Side-chain replacements in a minibinder for gamma-glutamylcyclotransferase

The target, gamma-glutamylcyclotransferase from Bacillota: MQKRYYAAYGSNLNIQQMKQRCPSARTIGTSTIPDYELLFKGNHRGAYLTIEARLDAEVPVGIWEVDPEAEMALDQYEDYPTLYYKKEMILPVHEFASGGIKDRPVFVYIMDESHPLAMPSREYIEICLVGYEDFNFDGSYIYIAINQYKKSVK

The starting binder, 84 residues long: QDRRRDFERENLRKLLRKLMKDLRNFFIDLIFNNDDNDDDFDFDDDDDDDDGDYDFDFLEDLMFLRFVFRRVVSIILGLHKNPQ

A model of the two together, with the target as the first chain:
């Protein structure tokens, strides 16, 4: 199997955690998924980040190069294909090594849309916010996603 | 002299990392502990319903300001690092 590019928008932005989950994975750069919004959704086991289509919104992503072993580990972590499915897209990637932009085919995990909005644990939010810091992303995307949940229950 | 400047810069970096961590934890606390204001019995219970939006709009803006501050400090101090 070939190496692939993986677009992370949640806890897998956390470099320390990703080194533990996928020691062979390598950071490549950053991008943005247009017309998607970040949401917290879940089931009885917990609430986690996903993305869903929303015109004029956007989601920042960190791009990882993953080999087949790393992708298999990610599949197991994401409970693919039951909880999360994979979607492929082409994104302009701002690459760390070259400093330039290159279009790359990436895949992204998306939670099955049938799940309801849900409130994450404090620990999960901290892991994600640290990941946003690691990739120099604006943490307000996380607050927007929390706000969507809180609006839904009031 | 160069050693002293390196030592002082590293101490400043440690202080700024601690400040950013403390601000992050403060915002997480606000997400989970902001309900005590609702004990005002609840003009907030009106069907107007926008009061939750107000609270989160403020936190959203505050987190963005933290992000901007972190970036400005990194540029001024030459602390830019790509994730590894």
């Amino acid at each position: 199997m070939q190496k692939r590019y993986y677009a992370a928008y949640g806890s897998n932005l956390n470099i320390q955690q990703m080194k533990q989950r996928c020691p062979s994975a390598r950071t490549i750069g950053t991008s943005t998924i247009p017309d998607y919004e970040l949401l917290f959704k879940g089931n009885h086991r917990g609430a986690y980040l996903t993305i869903e289509a929303r015109l004029d919104a956007e989601v920042p992503v960190g791009i990882w190069e993953v080999d087949p072993e790393a992708e298999m580990a990610l599949d197991q972590y994401e409970d693919y294909p039951t909880l999360y499915y994979k979607k492929e897209m082409i994104l302009p990637v701002h690459e760390f090594a070259s400093g330039g932009i290159k279009d790359r085919p990436v895949f992204v995990y998306i939670m099955d849309e049938s799940h309801p909005l849900a409130m994450p644990s404090r620990e999960y939010i901290e892991i994600c916010l640290v990941g946003y810091e690691d990739f120099n992303f604006d943490g307000s995307y996380i607050y927007i996603a929390i706000n969507q949940y809180k609006k839904s229950v009031k | 002299q160069d050693r002293r400047r390196d030592f002082e810069r590293e101490n400043l970096r440690k202080l700024l990392r601690k400040l950013m961590k403390d601000l992050r934890n403060f915002f997480i606390d606000l997400i989970f502990n902001n309900d005590d204001n609702d004990d005002d019995f609840d003009f907030d219970d009106d069907d107007d319903d926008d009061d939750g939006d107000y609270d989160f709009d403020f936190l959203e803006d505050l987190m963005f300001l933290r992000f901007v501050f972190r970036r400005v400090v990194s540029i001024i101090l030459g602390l830019h690092k790509n994730p590894q």

The site lay mainly along target helices, where nonpolar side chains such as Ile125, Leu129, Tyr143 and Ile144 sat among charged ones such as Arg122, Glu133 and Lys150. The binder's first and third helices covered this surface and the target loop from Asn136 to Asp138, while its tail reached target Phe96.

All structures and effects described here came from calculation, and none was measured experimentally. Each variant was made from, and compared with, the best design so far, called the incumbent.

1. Replacing binder isoleucine 31 to glutamine, arginine 66 to histidine and proline 83 to valine sent computed binding sharply down. Ile31 had packed against target Tyr143, Arg66 had formed a salt bridge with target Glu133, and Pro83 had rested on target Ile15, Phe96 and Phe135. The variant could not be placed reliably, so the damage could not be traced to any one replacement.

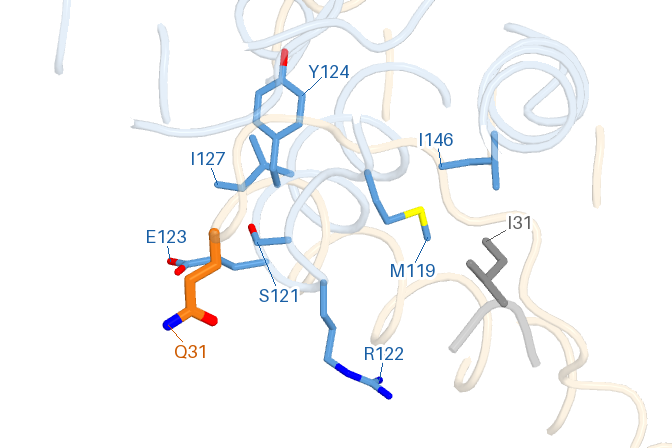
Isoleucine 31 to glutamine, with the variant laid onto the earlier pose near target Arg122 and Ile146; the old side chain is gray, the new one orange and target residues blue. Only one of the repeated predictions is pictured each time, with dashes for its possible hydrogen bonds; the description keeps to bonds found in a majority of the models.

2. With binder phenylalanine 56 to threonine, glutamate 60 to leucine and arginine 71 to tyrosine, computed binding held about level. Thr56 gave up packing on target Lys150 but hydrogen-bonded to Asn147, and Leu60 reached target Tyr143 as well as Ile144. Tyr71 lost a marginal contact with target Asn136. Gains and losses may have cancelled, and the starting design stayed.

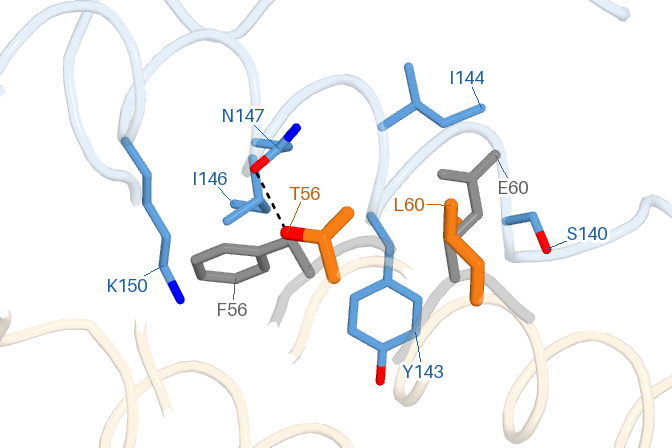
Glutamate 60 to leucine and phenylalanine 56 to threonine, with target Tyr143, Ile144 and Asn147.

3. Binder isoleucine 28 to leucine took computed binding up, and this variant became the incumbent. Leu28 still packed on target Arg122, Ile125 and Glu126, though no longer on Leu129. No new contact explained the gain. Leucine branches farther from the backbone than isoleucine and generally suits a helix better, which may have helped.

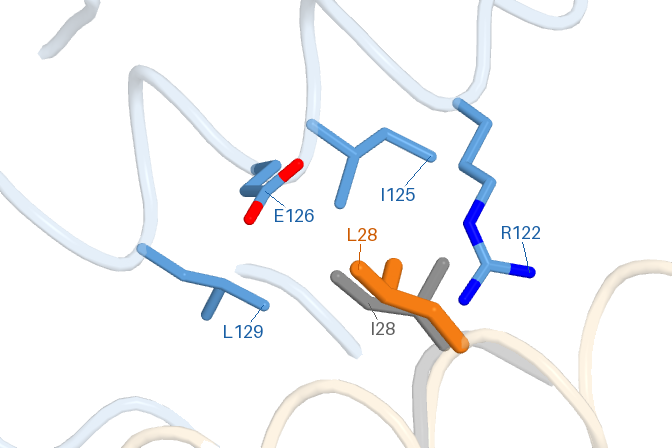
Isoleucine 28 to leucine, with target Arg122, Ile125, Glu126 and Leu129.

4. After binder lysine 21 to arginine, phenylalanine 43 to serine and serine 74 to glutamine, computed binding went up, and all three were carried forward. None of the old residues had held steady contact, and of the new ones only Gln74 brushed the target, at Asn136. Binder Arg24 even lost its salt bridge to target Glu126, so the contacts did not account for the improvement.

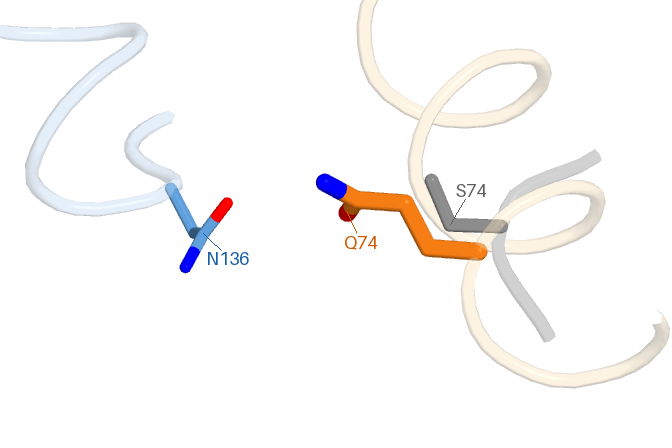
Serine 74 to glutamine, with target Asn136.

5. Binder arginine 24 to isoleucine, phenylalanine 56 to histidine and leucine 59 to aspartate drove computed binding far down. No reliable pose emerged. Arg24 had packed on target Leu129 and Val130 while pairing with Glu133, a double role that uncharged isoleucine cannot fill. That was only one possible cause, since Phe56 had packed on target Asn147 and Lys150, and Asp59 added charge to an already acidic stretch of the binder.

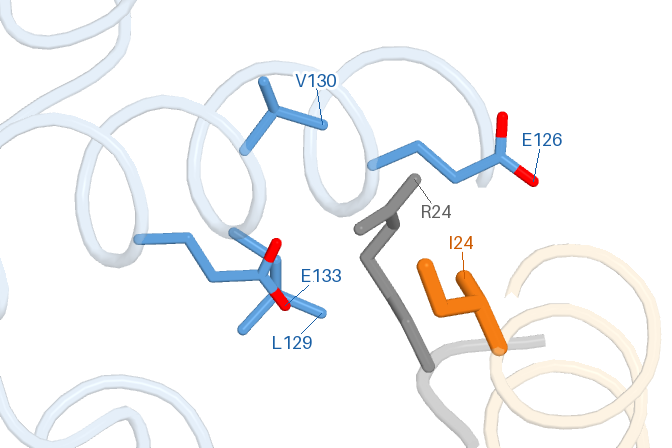
Arginine 24 to isoleucine, with target Leu129, Val130 and Glu133.

6. On its own, binder phenylalanine 67 to alanine brought computed binding steeply down. The ring had lain against target Phe137 and Asp138, whereas alanine's methyl group only grazed Asp138. Binder Glu60 and Met63 also lost packing, on target Ile144 and Gly139 respectively. The ring therefore seemed to seat this part of the third helix.

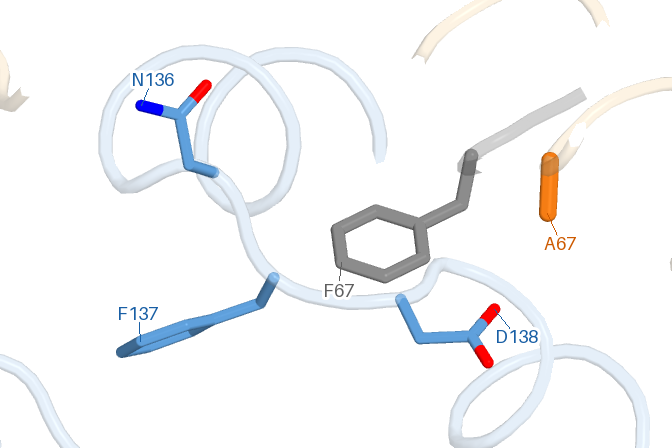
Phenylalanine 67 to alanine, with target Phe137 and Asp138.

7. Under binder phenylalanine 67 to tyrosine, arginine 70 to isoleucine and arginine 71 to tyrosine, computed binding went down. Tyr67 preserved the ring's packing, but Ile70 and Tyr71 made no lasting contact. Arg70 had hydrogen-bonded to target Asn136 and the backbone of Glu133, and Arg71 had packed on Asn136. Losing these contacts was the likeliest cost, as isoleucine's side chain cannot donate hydrogen bonds.

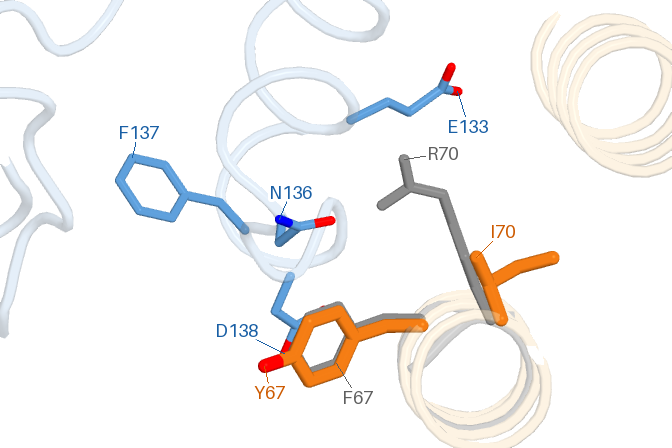
Phenylalanine 67 to tyrosine and arginine 70 to isoleucine, with target Glu133, Asn136 and Phe137.

8. The combination of binder phenylalanine 56 to tyrosine, phenylalanine 67 to leucine and arginine 70 to glutamine pushed computed binding far down. Gln70 kept arginine's hydrogen bonds, so suspicion fell elsewhere. Leu67 lost target Phe137, echoing the alanine variant, and Tyr56 lost target Lys150. The binder's tail also shed backbone hydrogen bonds to target Thr27 and Lys19.

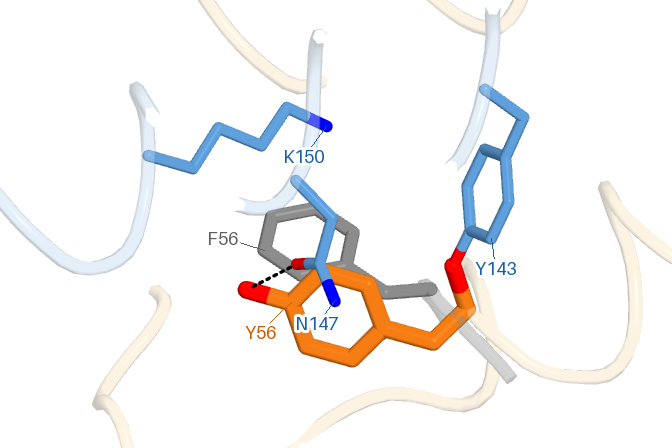
Phenylalanine 56 to tyrosine, with target Tyr143, Asn147 and Lys150.

9. Binder phenylalanine 32 to leucine, aspartate 35 to glutamate and glutamate 60 to alanine moved computed binding down. Phe32 had covered target Met119, Ser121, Arg122 and Ile125, while the smaller leucine packed on Ile146 instead. Glu35 dropped the salt bridge to target Lys150 despite keeping its charge, and Ala60 no longer reached target Tyr143 or Ile144. Any of these losses could have mattered.

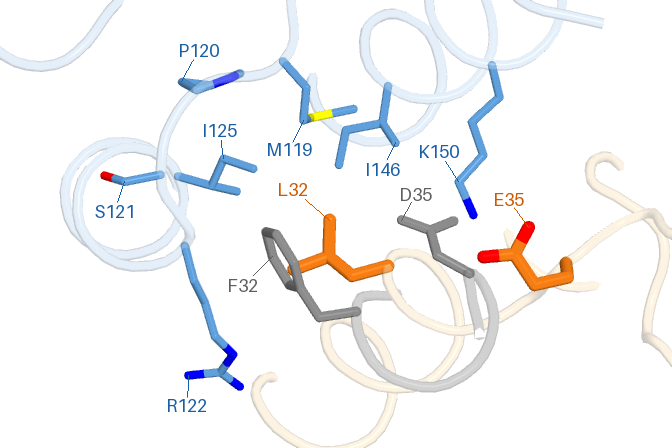
Phenylalanine 32 to leucine and aspartate 35 to glutamate, with target Met119, Ile125, Ile146 and Lys150.

10. With binder phenylalanine 56 to leucine, glutamine 74 to alanine and asparagine 82 to aspartate, computed binding went down. Leu56 still packed on target Asn147 and Lys150, and Asp82 on target Phe96. Only Gln74's faint contact with target Asn136 disappeared, which left the decline largely unexplained.

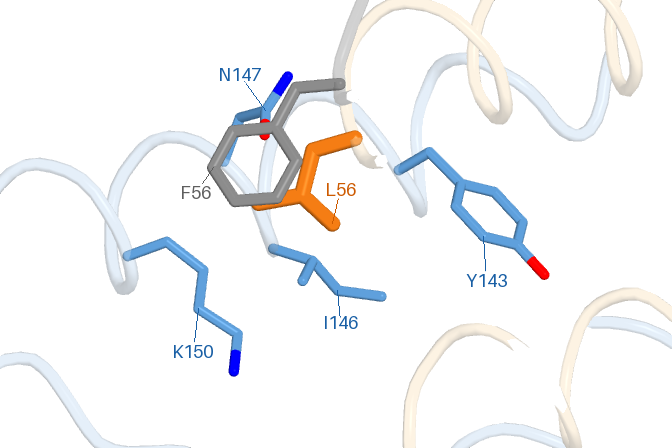
Phenylalanine 56 to leucine, with target Asn147 and Lys150.

11. The single replacement of binder phenylalanine 27 to tyrosine took computed binding down. Phe27 had no steady contact in the incumbent, and Tyr27 merely skimmed target Tyr143. Binder Arg24 lost packing on target Val130 but regained its salt bridge to Glu126, and binder Phe64 packed on target Asp138. These mixed shifts offered no clear cause.

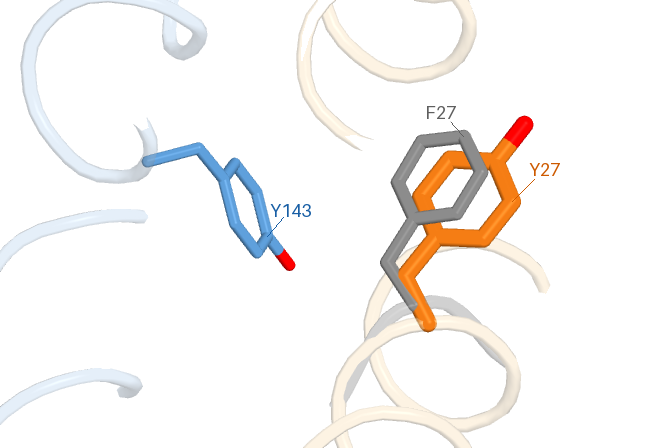
Phenylalanine 27 to tyrosine, with target Tyr143.

12. Binder phenylalanine 56 to tryptophan, methionine 63 to isoleucine and phenylalanine 64 to aspartate sent computed binding a long way down. Trp56 kept the old ring's partners. Flexible Met63 had spanned target Leu129, Gly139, Ser140 and Tyr143, but the shorter, branched isoleucine held only Ser140 and Tyr143. Asp64 made no steady contact, and may have been repelled by target Asp138, which Phe64 had brushed.

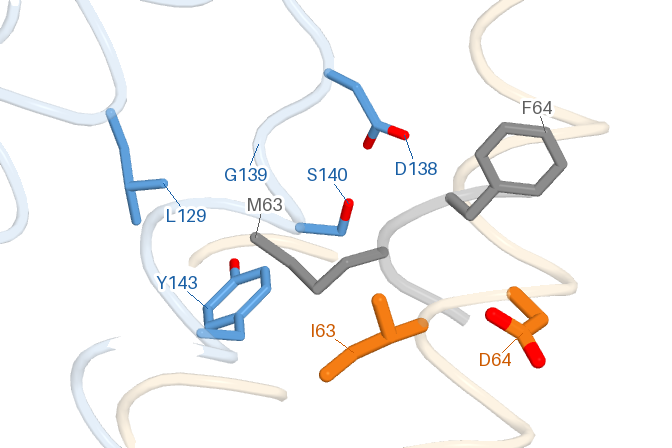
Methionine 63 to isoleucine and phenylalanine 64 to aspartate, with target Leu129, Asp138, Gly139 and Tyr143.

13. When binder phenylalanine 27 to tyrosine was joined by aspartate 55 to tyrosine and arginine 66 to threonine, computed binding went up, making this the incumbent. Tyr27 made no steady contact, Tyr55 newly grazed target Tyr143, and Thr66 gave up the salt bridge to target Glu133. That bridge was evidently dispensable here. Since Tyr27 alone had been unfavorable, the gain presumably depended on one or both accompanying replacements, though the contacts did not show how.

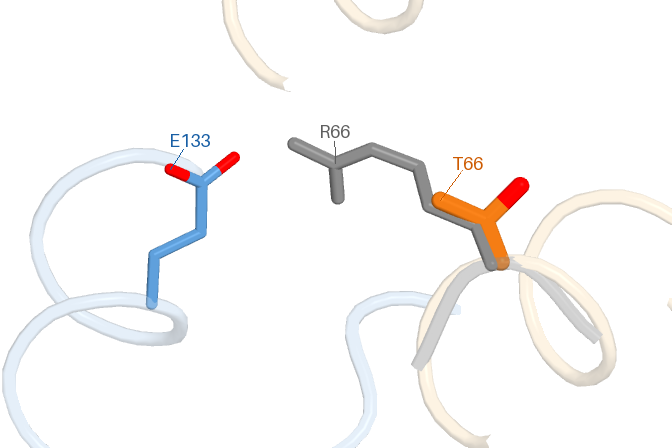
Arginine 66 to threonine, with target Glu133.

14. Following binder phenylalanine 64 to isoleucine, phenylalanine 67 to serine and proline 83 to arginine, computed binding went sharply down. Like alanine, Ser67 lost target Phe137. Pro83 had nestled among target Ile15, Phe96, Asp134 and Phe135, with a backbone hydrogen bond to Thr27, and arginine kept only Phe96. Ile64, like the ring before it, hardly met the target, so positions 67 and 83 were the likelier causes.

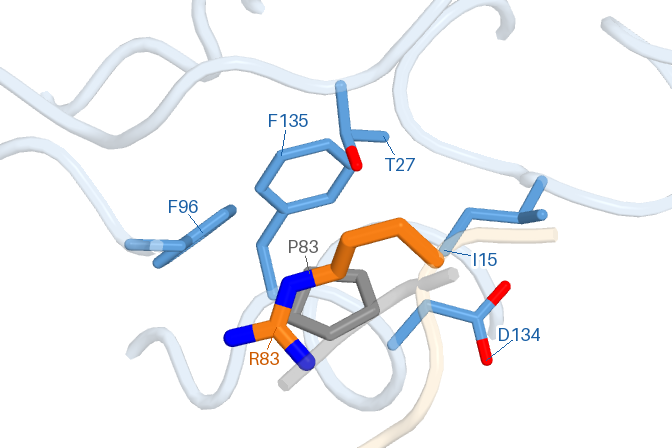
Proline 83 to arginine, with target Ile15, Thr27, Phe96 and Phe135.

15. Binder phenylalanine 56 to tyrosine, arginine 70 to serine and asparagine 82 to glutamine pulled computed binding far down. Ser70, probably too short, lost the hydrogen bonds to target Glu133 and Asn136. Tyr56 lost target Tyr143, its backbone bonding to Asn147 instead, while Gln82 stayed on target Phe96. Binder Ile31 also let go of target Ile146 and Lys150.

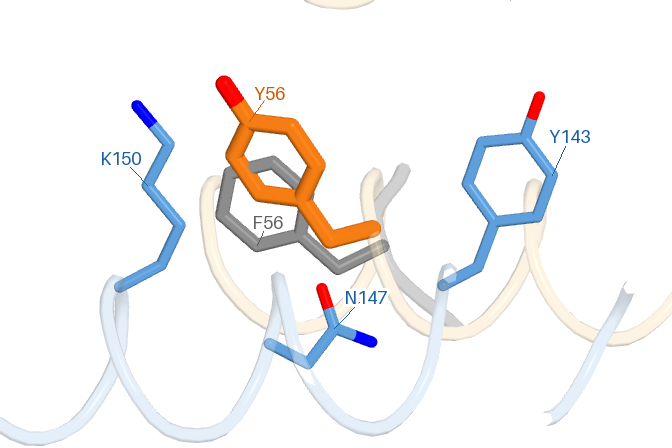
Phenylalanine 56 to tyrosine, with target Tyr143, Asn147 and Lys150.

16. With binder arginine 24 to tryptophan, aspartate 53 to glutamate and arginine 70 to lysine, computed binding went steeply down. The pose shifted, and Trp24 traded target Val130 and the Glu133 salt bridge for packing on Ile142, Tyr143 and Ile146. Glu53 only brushed target Lys154. Lys70 held none of arginine's contacts, suggesting that positive charge alone was not enough there.

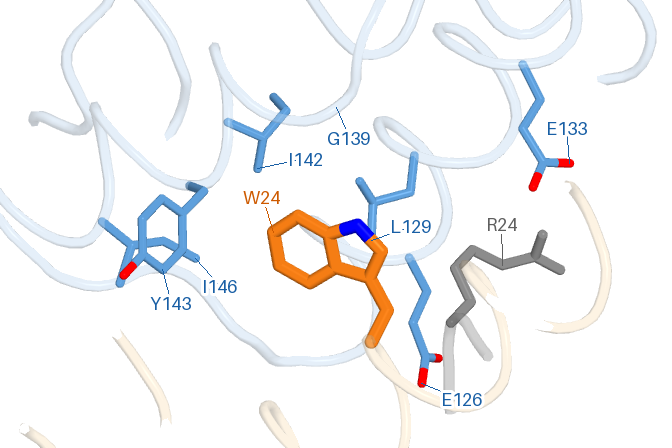
Arginine 24 to tryptophan, with target Leu129, Glu133, Ile142 and Tyr143.

17. Binder glutamate 60 to aspartate, methionine 63 to isoleucine and phenylalanine 64 to isoleucine drove computed binding far down. The shorter Asp60 left target Tyr143 and Ile144, Ile63 kept Tyr143 but lost Gly139 and Ser140, and Ile64 made no steady contact. Binder Phe67, though unchanged, came off target Phe137 and Asp138, so the third helix seemed to have loosened more widely.

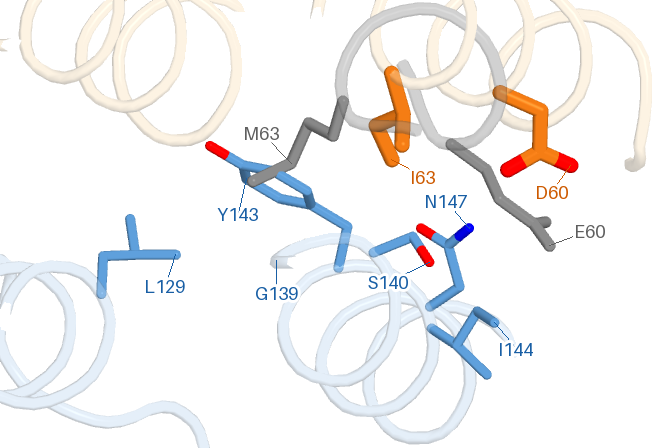
Methionine 63 to isoleucine and glutamate 60 to aspartate, with target Gly139, Ser140, Tyr143 and Ile144.

The best design was variant 13, which carried binder Arg21, Tyr27, Leu28, Ser43, Tyr55, Thr66 and Gln74. Its modelled interface was confident, and its computed binding was far above that of the start.

Its sequence: QDRRRDFERENLRKLLRKLMRDLRNFYLDLIFNNDDNDDDFDSDDDDDDDDGDYYFDFLEDLMFLTFVFRRVVQIILGLHKNPQ

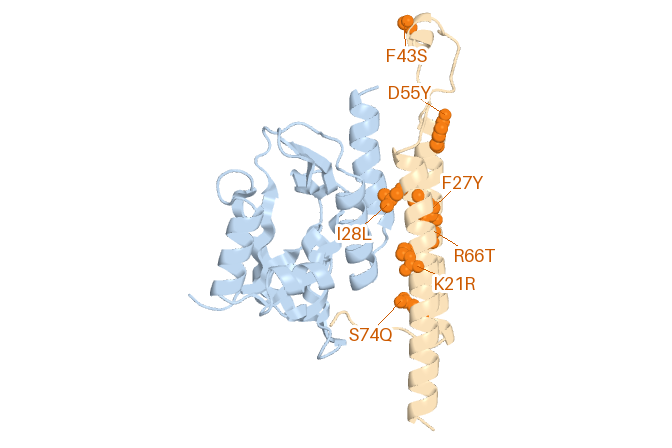
The final complex, with the target pale blue, the binder pale orange and side chains that differ from the start as orange spheres.

The predictions favored a binder that covered the target's helices with nonpolar side chains and met their polar edges with long hydrogen-bonding ones. The firmest evidence came from single replacements: leucine over isoleucine at binder position 28, against target Ile125, and phenylalanine over alanine at 67, against target Phe137.

The other preferences were inferred from combined replacements. On the binder's first helix, they were arginine at 24 for target Leu129, Val130 and Glu133, isoleucine at 31 for target Tyr143, and phenylalanine at 32 for target Met119 and Ile125. On the third helix, they were enough length at 60 to reach target Ile144, methionine at 63 over target Gly139 and Ser140, and arginine at 70 to bond with target Asn136 and the Glu133 backbone. Phenylalanine remained at 56, although threonine was tolerated in one combination, and proline at 83 fitted the patch around target Phe96.

The predictions argued against small or nonaromatic side chains at 67 and, less directly, against branching at 63, shortening at 60, or giving up arginine at 24 or 70. They did not require every salt bridge, since computed binding went up in a variant that lost the one from binder Arg66.